# Side chains at a minibinder's interface with a 2'-5' RNA ligase family protein

A histidine two places ahead of a threonine is the signature of the 2'-5' RNA ligase family. The target, a family member from Actinomyces, carries such pairs on its strands.

Target sequence: MDLPVPTDRERVIGLTVPVPEPWASQVRSARAAAGDPLAHTAPHVTILPPTLIPADGLPAVTSFLGTTLTGVPAFTVHLAGVESFEPVSPVVYLALTQGARECTDLQARVRSADGPLCGELRFPYHPHVTLAHLPDHRAQDRAARVGRGIEAVFVVEHLHLHELGADGSSTYLRSLPLGVRDAG

Starting minibinder, 93 residues: SSAAHADNLDYMGEVYFHLGAAYIYADKGKTDKAEKQLEKAEAAAEEVSEDDKEEVEKDLDMLRDFMENGNMTDEFQELIDYLSDAFKFNKQR

Predicted starting complex, target first:
Amino acid sequence: MDLPVPTDRERVIGLTVPVPEPWASQVRSARAAAGDPLAHTAPHVTILPPTLIPADGLPAVTSFLGTTLTGVPAFTVHLAGVESFEPVSPVVYLALTQGARECTDLQARVRSADGPLCGELRFPYHPHVTLAHLPDHRAQDRAARVGRGIEAVFVVEHLHLHELGADGSSTYLRSLPLGVRDAG
Amino acid sequence: SSAAHADNLDYMGEVYFHLGAAYIYADKGKTDKAEKQLEKAEAAAEEVSEDDKEEVEKDLDMLRDFMENGNMTDEFQELIDYLSDAFKFNKQR
């Protein structure tokens, strides 16, 4: 329901920060504790949510993203602490204590008015790593308990570009590197 | 600067997330939870840029009027409808 539905002339893409091991497995364990049906999906922070593009536009979009992302220095993400989007959304998540500002900047650049993914920044953007997305609050509590034991720190050096199929499947397309890390 | 712009977008996002949450709780009669959300929205509002403070405070005033008096103006309804759509977008993985 929440995914855009492409016509024959459209594709759906997304852009994410991957969470590396060992923390990806820890996040999947929290999801499993909740019984989340998507427990096995790759944990990530979303930069570009599922977005329609013209079917023949993928090369231009990919080139734009490649250029845009190399202008942004690699940066550190620190994940710690469990928060909730309730009552707005039935989601518990692992928070970014470092790197949220950089993710917000990336999202804004990807949506640049000059680019092929142009769109107004939709309020609110809250970068996060989902621990459970389901209405059962007791299930959410189980994920939260596991999630409180997770603390991750890693350098984001690339993002993942993926395509969503009409069946909701996600297909990895490529990694797109960020720029060199700032010296300071 | 890009960093200052990103900080402001983050604080703006916090304001409107908590405003929306306060509305939902208030509409459900969960007054204590609504007030806690309003407090979080107000804390974030202190950090937004001066250029945005007037708009933010106007929107918070509409929320307060709804919470205190039950007033649902057309302008406030439009804000709530906009936020509801934005929140659906943000809950995608």

All structures and outcomes here come from computational prediction, with nothing measured in an assay. Each round alters the reference, meaning the best design so far, and is compared with it.

## The binder's helices and tail

What does F17L do in helix 1? Predicted affinity is about the same, so the start remains the reference. The leucine rests against target F85 and V88, a reasonable hydrophobic match. The starting design cannot be placed reliably on the target, leaving no earlier contacts to compare.

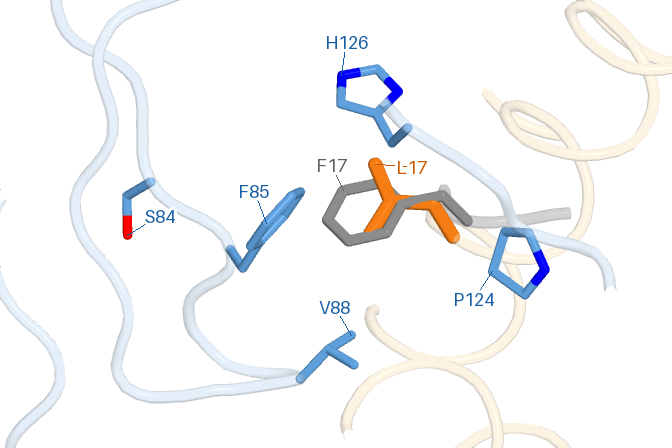
F17L near target F85 and V88, with the old side chain gray, the new one orange and target residues blue. Only one of the repeated predictions is pictured each time, with dashes for its possible hydrogen bonds; a bond that most other predictions lack is treated as absent in the text.

How does Q92W fare in the loop that forms the binder's tail? It leaves predicted affinity essentially unchanged and is dropped. The tryptophan lies against target P50 and L164, while its backbone hydrogen-bonds to H44 and T46. These plausible contacts bring no evident advantage.

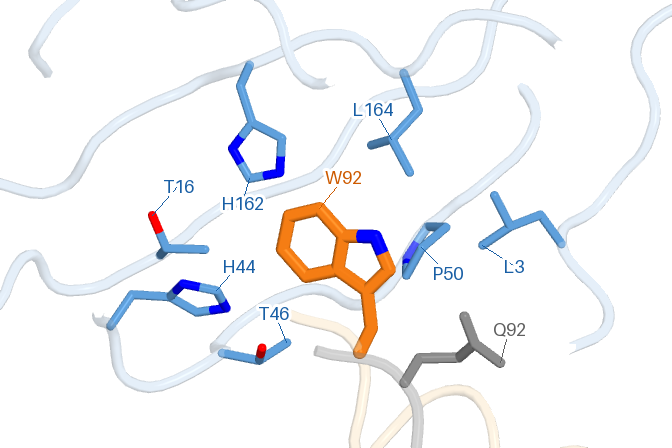
Q92W beside target H44, T46, P50 and L164.

What follows from Y82R in helix 4? This variant is neither a better nor a poorer predicted binder. Exchanging the aromatic ring for a positive charge leaves the binder's placement uncertain, and the tyrosine stays.

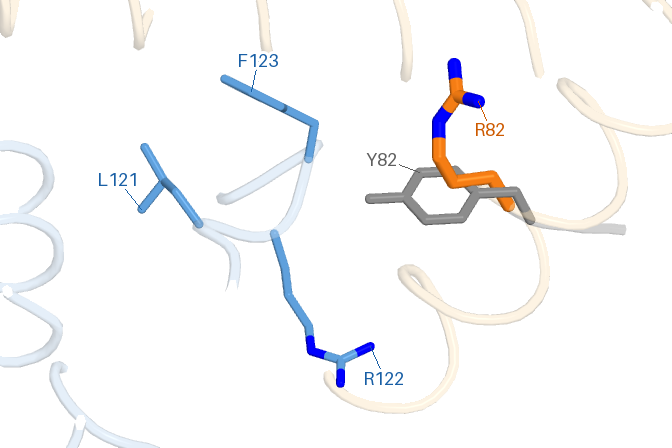
Y82R with target L121, R122 and F123.

Does A6S, in helix 1, change anything? Predicted affinity holds level, and the alanine is retained. Serine adds a small hydroxyl, but neither version docks reliably enough to assign it a partner.

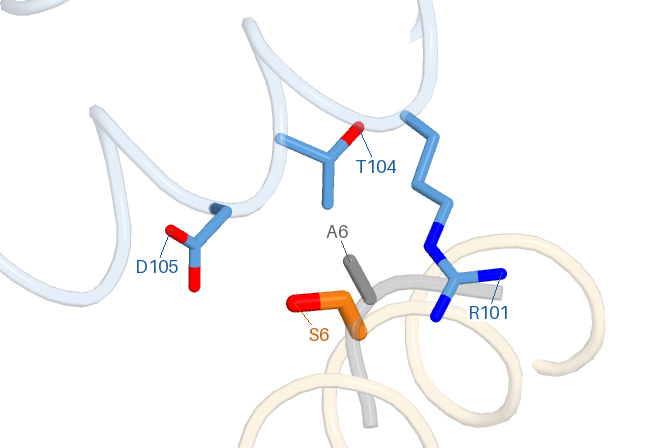
A6S near target R101, T104 and D105.

What about D10M, a turn farther along? Predicted affinity increases greatly, and this variant becomes the reference. The binder now takes a defined position, with the methionine against A100, R101 and T104 on a target helix. A flexible, nonpolar side chain probably suits their methyl and methylene groups better than aspartate, whose charge is costly to bury.

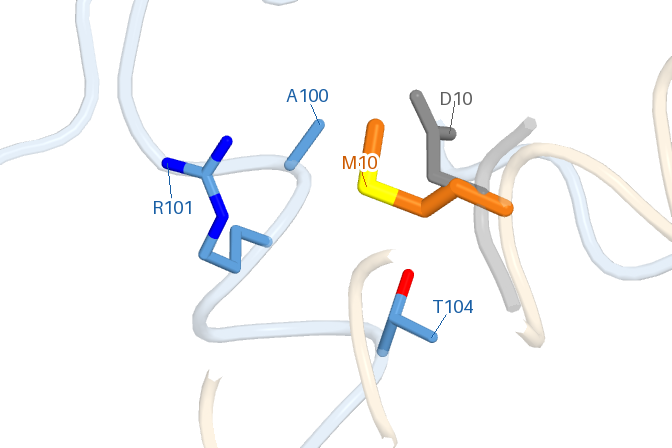
D10M with target A100, R101 and T104.

How does the tail respond to K91L? The result is a far better predicted binder, so the substitution joins D10M in the reference. Lysine already leans on target F85; leucine keeps that contact, adds H126 and makes a backbone hydrogen bond to S89. Nearby, binder N90 gains packing against target P124, and the backbone of binder Q92 bonds to target H128. An uncharged side chain beside these rings plausibly helps seat the whole tail.

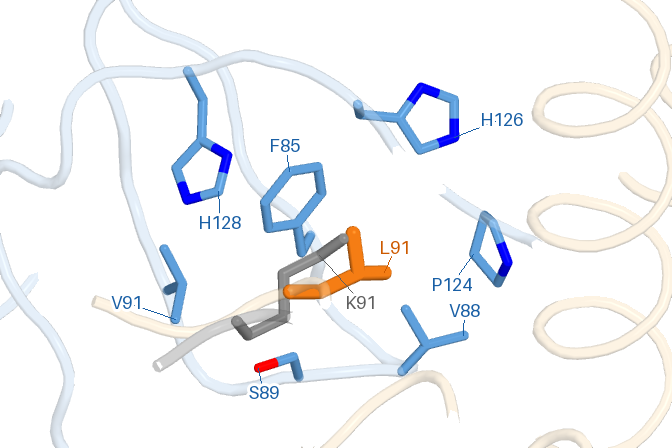
K91L among target F85, S89 and H126.

What happens with R93N at the tail's tip? Predicted affinity barely moves, and the arginine stays. Arginine forms a salt bridge with target D36 and touches L38, though it lies near the like charge of R31. Asparagine instead meets target M1 and P50, with backbone hydrogen bonds to H44 and T46. Neighbouring tail residues also swap hydrogen-bond partners, suggesting an alternative arrangement of similar worth.

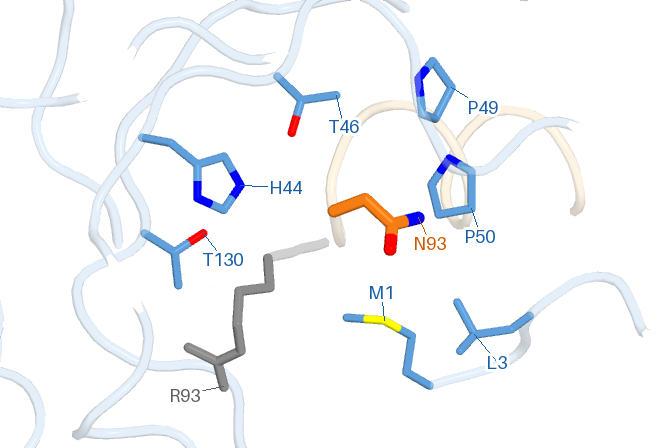
R93N near target M1, H44, T46 and P50.

## Around the target's loop from E120 to H128

Does M12A matter in helix 1? It is expected to have little effect on affinity and is set aside. The methionine has no consistent partner in this reference, and alanine only grazes target R122, so there seems little to lose or gain.

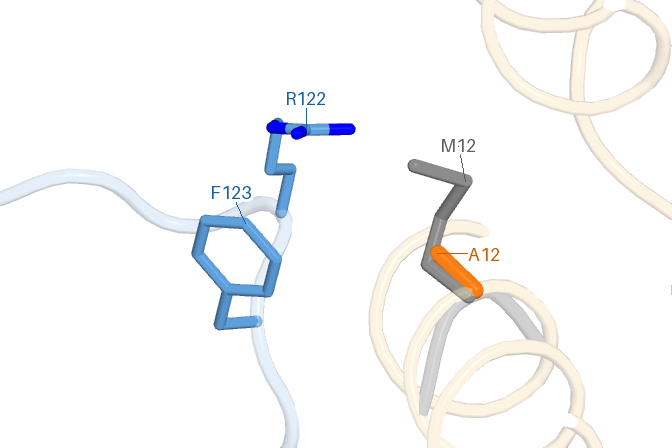
M12A beside target R122 and F123.

What comes of pairing G13T in helix 1 with D85R in helix 4? Together they are expected to enhance affinity, and both enter the reference. Glycine offers a backbone hydrogen bond to target H126, whereas threonine presses against P124 and bonds to the backbone of Y125. The aspartate has no stable contact, but the longer, positive arginine forms a salt bridge with target E120 and lies along L121. Binder L83 also reaches target P124. Closer packing and complementary charge may both help, but this round cannot separate the two substitutions.

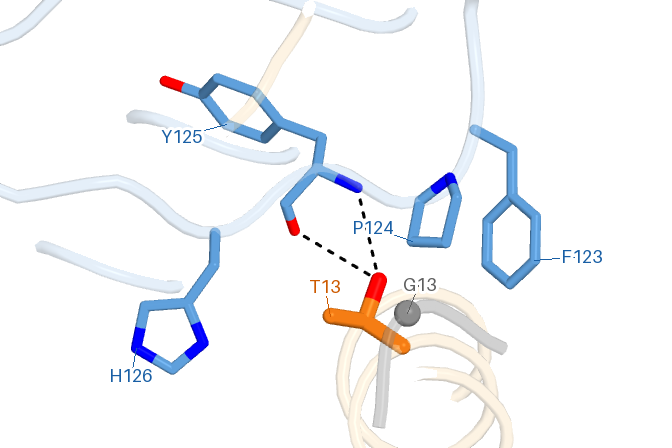
G13T with target P124, Y125 and H126.

Where does Q92K leave the design? Predicted affinity is much as before, so the glutamine remains. The tail's backbone keeps its hydrogen bond to target H128 and adds one to T130, while binder L91 slips off target H126. Glutamine, lysine and tryptophan all bond through the backbone here, which may explain why the side chain matters little.

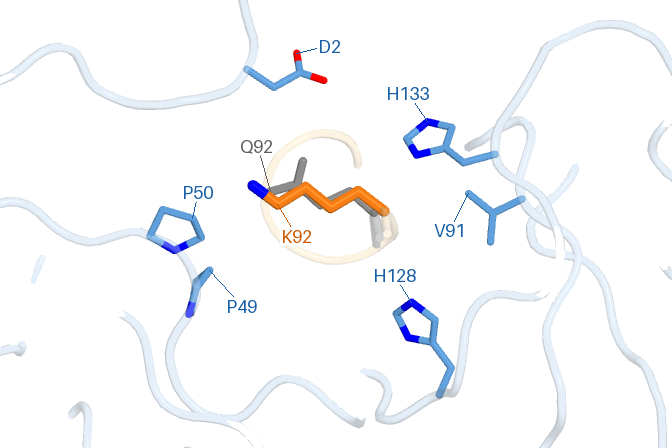
Q92K near target V91, H128 and H133.

## The target's F85 to V88 patch and neighbouring surfaces

How do F17L and G20L behave together in helix 1? They give a comparable predicted binder, and neither is kept. Like phenylalanine, leucine at position 17 covers target F85 and V88, while leucine at 20 rests on V88, which glycine scarcely reaches. Binder D7 and K88 gain packing against target R101 and D2, respectively. However, the tail loses contacts with target S89, H126 and H128, possibly offsetting the additions.

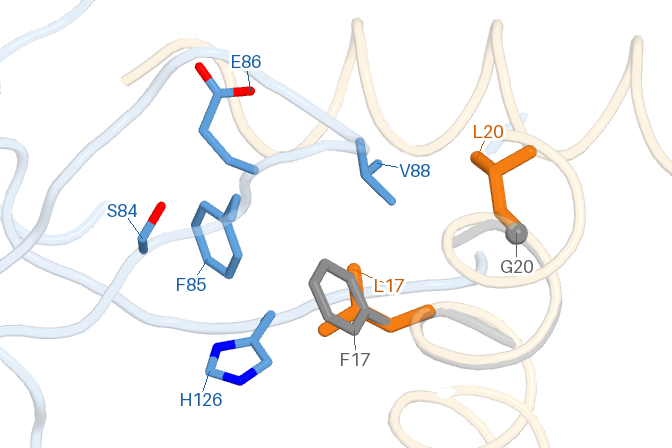
F17L and G20L beside target F85 and V88.

What is the effect of A3G in helix 1 with N90H in helix 4? Predicted affinity is roughly unchanged, and the reference stands. Position 3 only brushes target R101 either way. At position 90, histidine keeps asparagine's packing against target P124 and its bond to the L121 backbone. It adds packing against target P49 and Y125 but gives up hydrogen bonds to R111 and the P124 backbone. Binder S2 and L91 also lose target D105 and H126, respectively, so gains and losses may cancel.

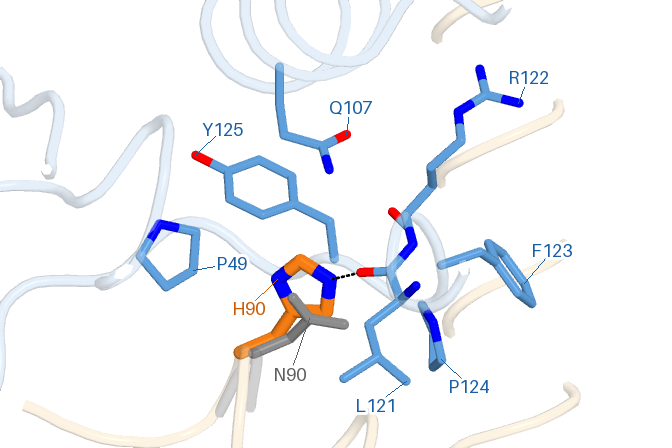
N90H among target P49, L121, P124 and Y125.

And A21Y, in helix 1? Predicted affinity is far lower, so the alanine stays. Alanine sits against target P87, whereas tyrosine contacts F85 and V88 and hydrogen-bonds to the F85 backbone. Other contacts shift along the helix: binder F17 trades target V88 for H126, binder K28 reaches target P87, and binder S2 and L9 lose target D105 and T104. The bulky ring probably pushes the helix out of its close fit.

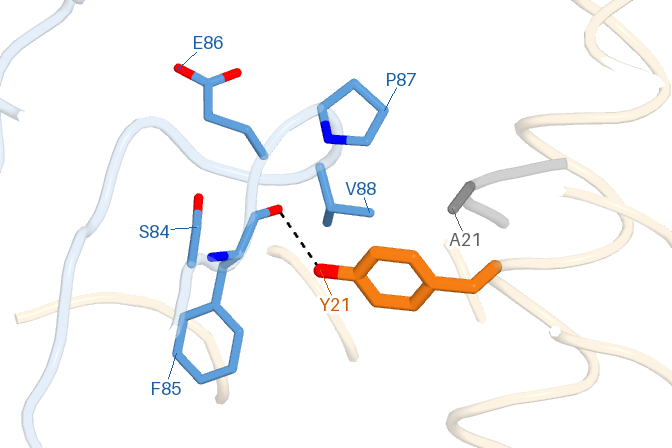
A21Y near target F85, P87 and V88.

## Helix 4 opposite target E120 to P124

What does Y82F do by removing a hydroxyl? Predicted affinity stays about level, and the substitution is not carried forward. Hydrogen bonds to the backbone of target E120 and F123 disappear, but the ring still rests on L121. Those bonds may be worth little, or new packing of binder D7 on target R101 and binder F89 on target P50 may compensate.

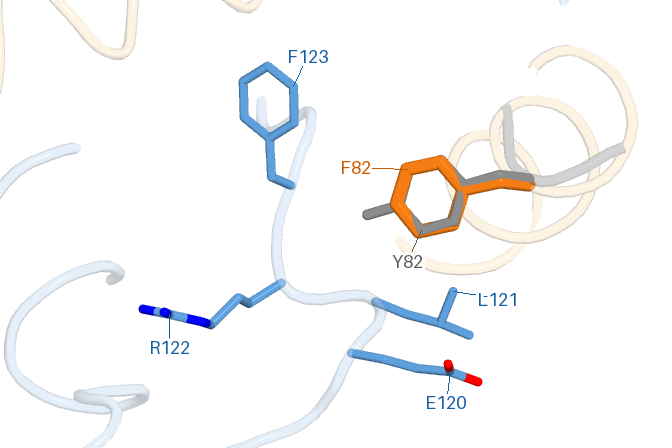
Y82F with target E120, L121 and F123.

How does A86Y compare with the reference? It is a poorer predicted binder and is discarded. Alanine lightly touches target L121, F123 and P124, and tyrosine packs more fully against the latter two. Binder T13 and F89 gain contacts, but binder Y82 loses its hold on target L121 and F123, and binder R85 loses its salt bridge to target E120. The ring seems to fit at its neighbours' expense.

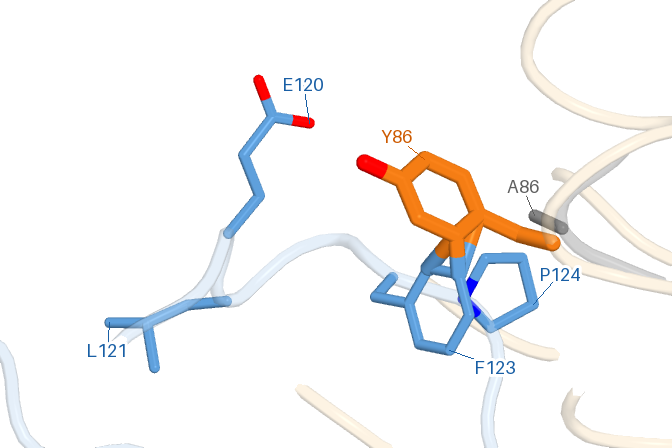
A86Y beside target E120, L121, F123 and P124.

What does A86P do at the same position? It is expected to reduce affinity, so the alanine is retained. Proline only skims target F123 and P124. Although binder T13 gains packing against target Y125, binder Y82 and R85 come away from target L121, and binder L83 from target P124. Proline lacks the amide hydrogen that a helix uses for bonding, so local distortion is a likely cause.

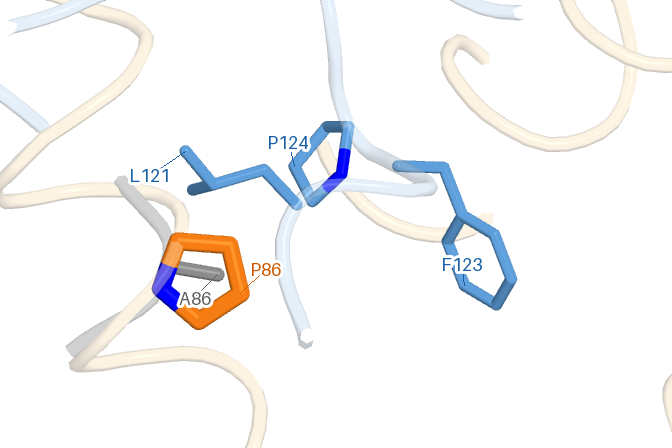
A86P near target L121, F123 and P124.

## The interface as a whole

The best design in the series carries D10M, G13T, D85R and K91L, and is a far better predicted binder than the start.

Its sequence: SSAAHADNLMYMTEVYFHLGAAYIYADKGKTDKAEKQLEKAEAAAEEVSEDDKEEVEKDLDMLRDFMENGNMTDEFQELIDYLSRAFKFNLQR

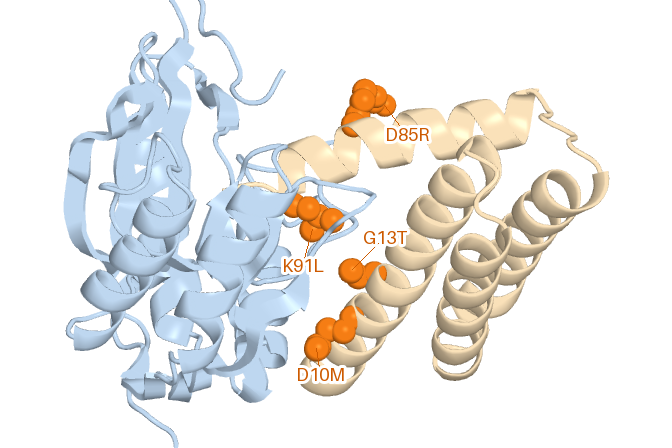
The whole final complex, with the target pale blue, the binder pale orange and side chains that differ from the start as orange spheres.

The predictions most clearly favor nonpolar side chains in place of charges at binder positions 10 and 91: methionine against target A100, R101 and T104, and leucine against target F85 and H126. They also favor, as a pair, threonine at 13 to meet target P124 and Y125, and arginine at 85 to complement target E120.

Around these, phenylalanine or leucine serves at binder position 17, and tyrosine or phenylalanine at 82, while 92 and 93 tolerate the alternatives tried. Alanine is preferred at 21 and 86, where the helices approach target loops. The predictions disfavor tyrosine at either position and proline at 86, apparently because these disturb contacts that other binder residues already make.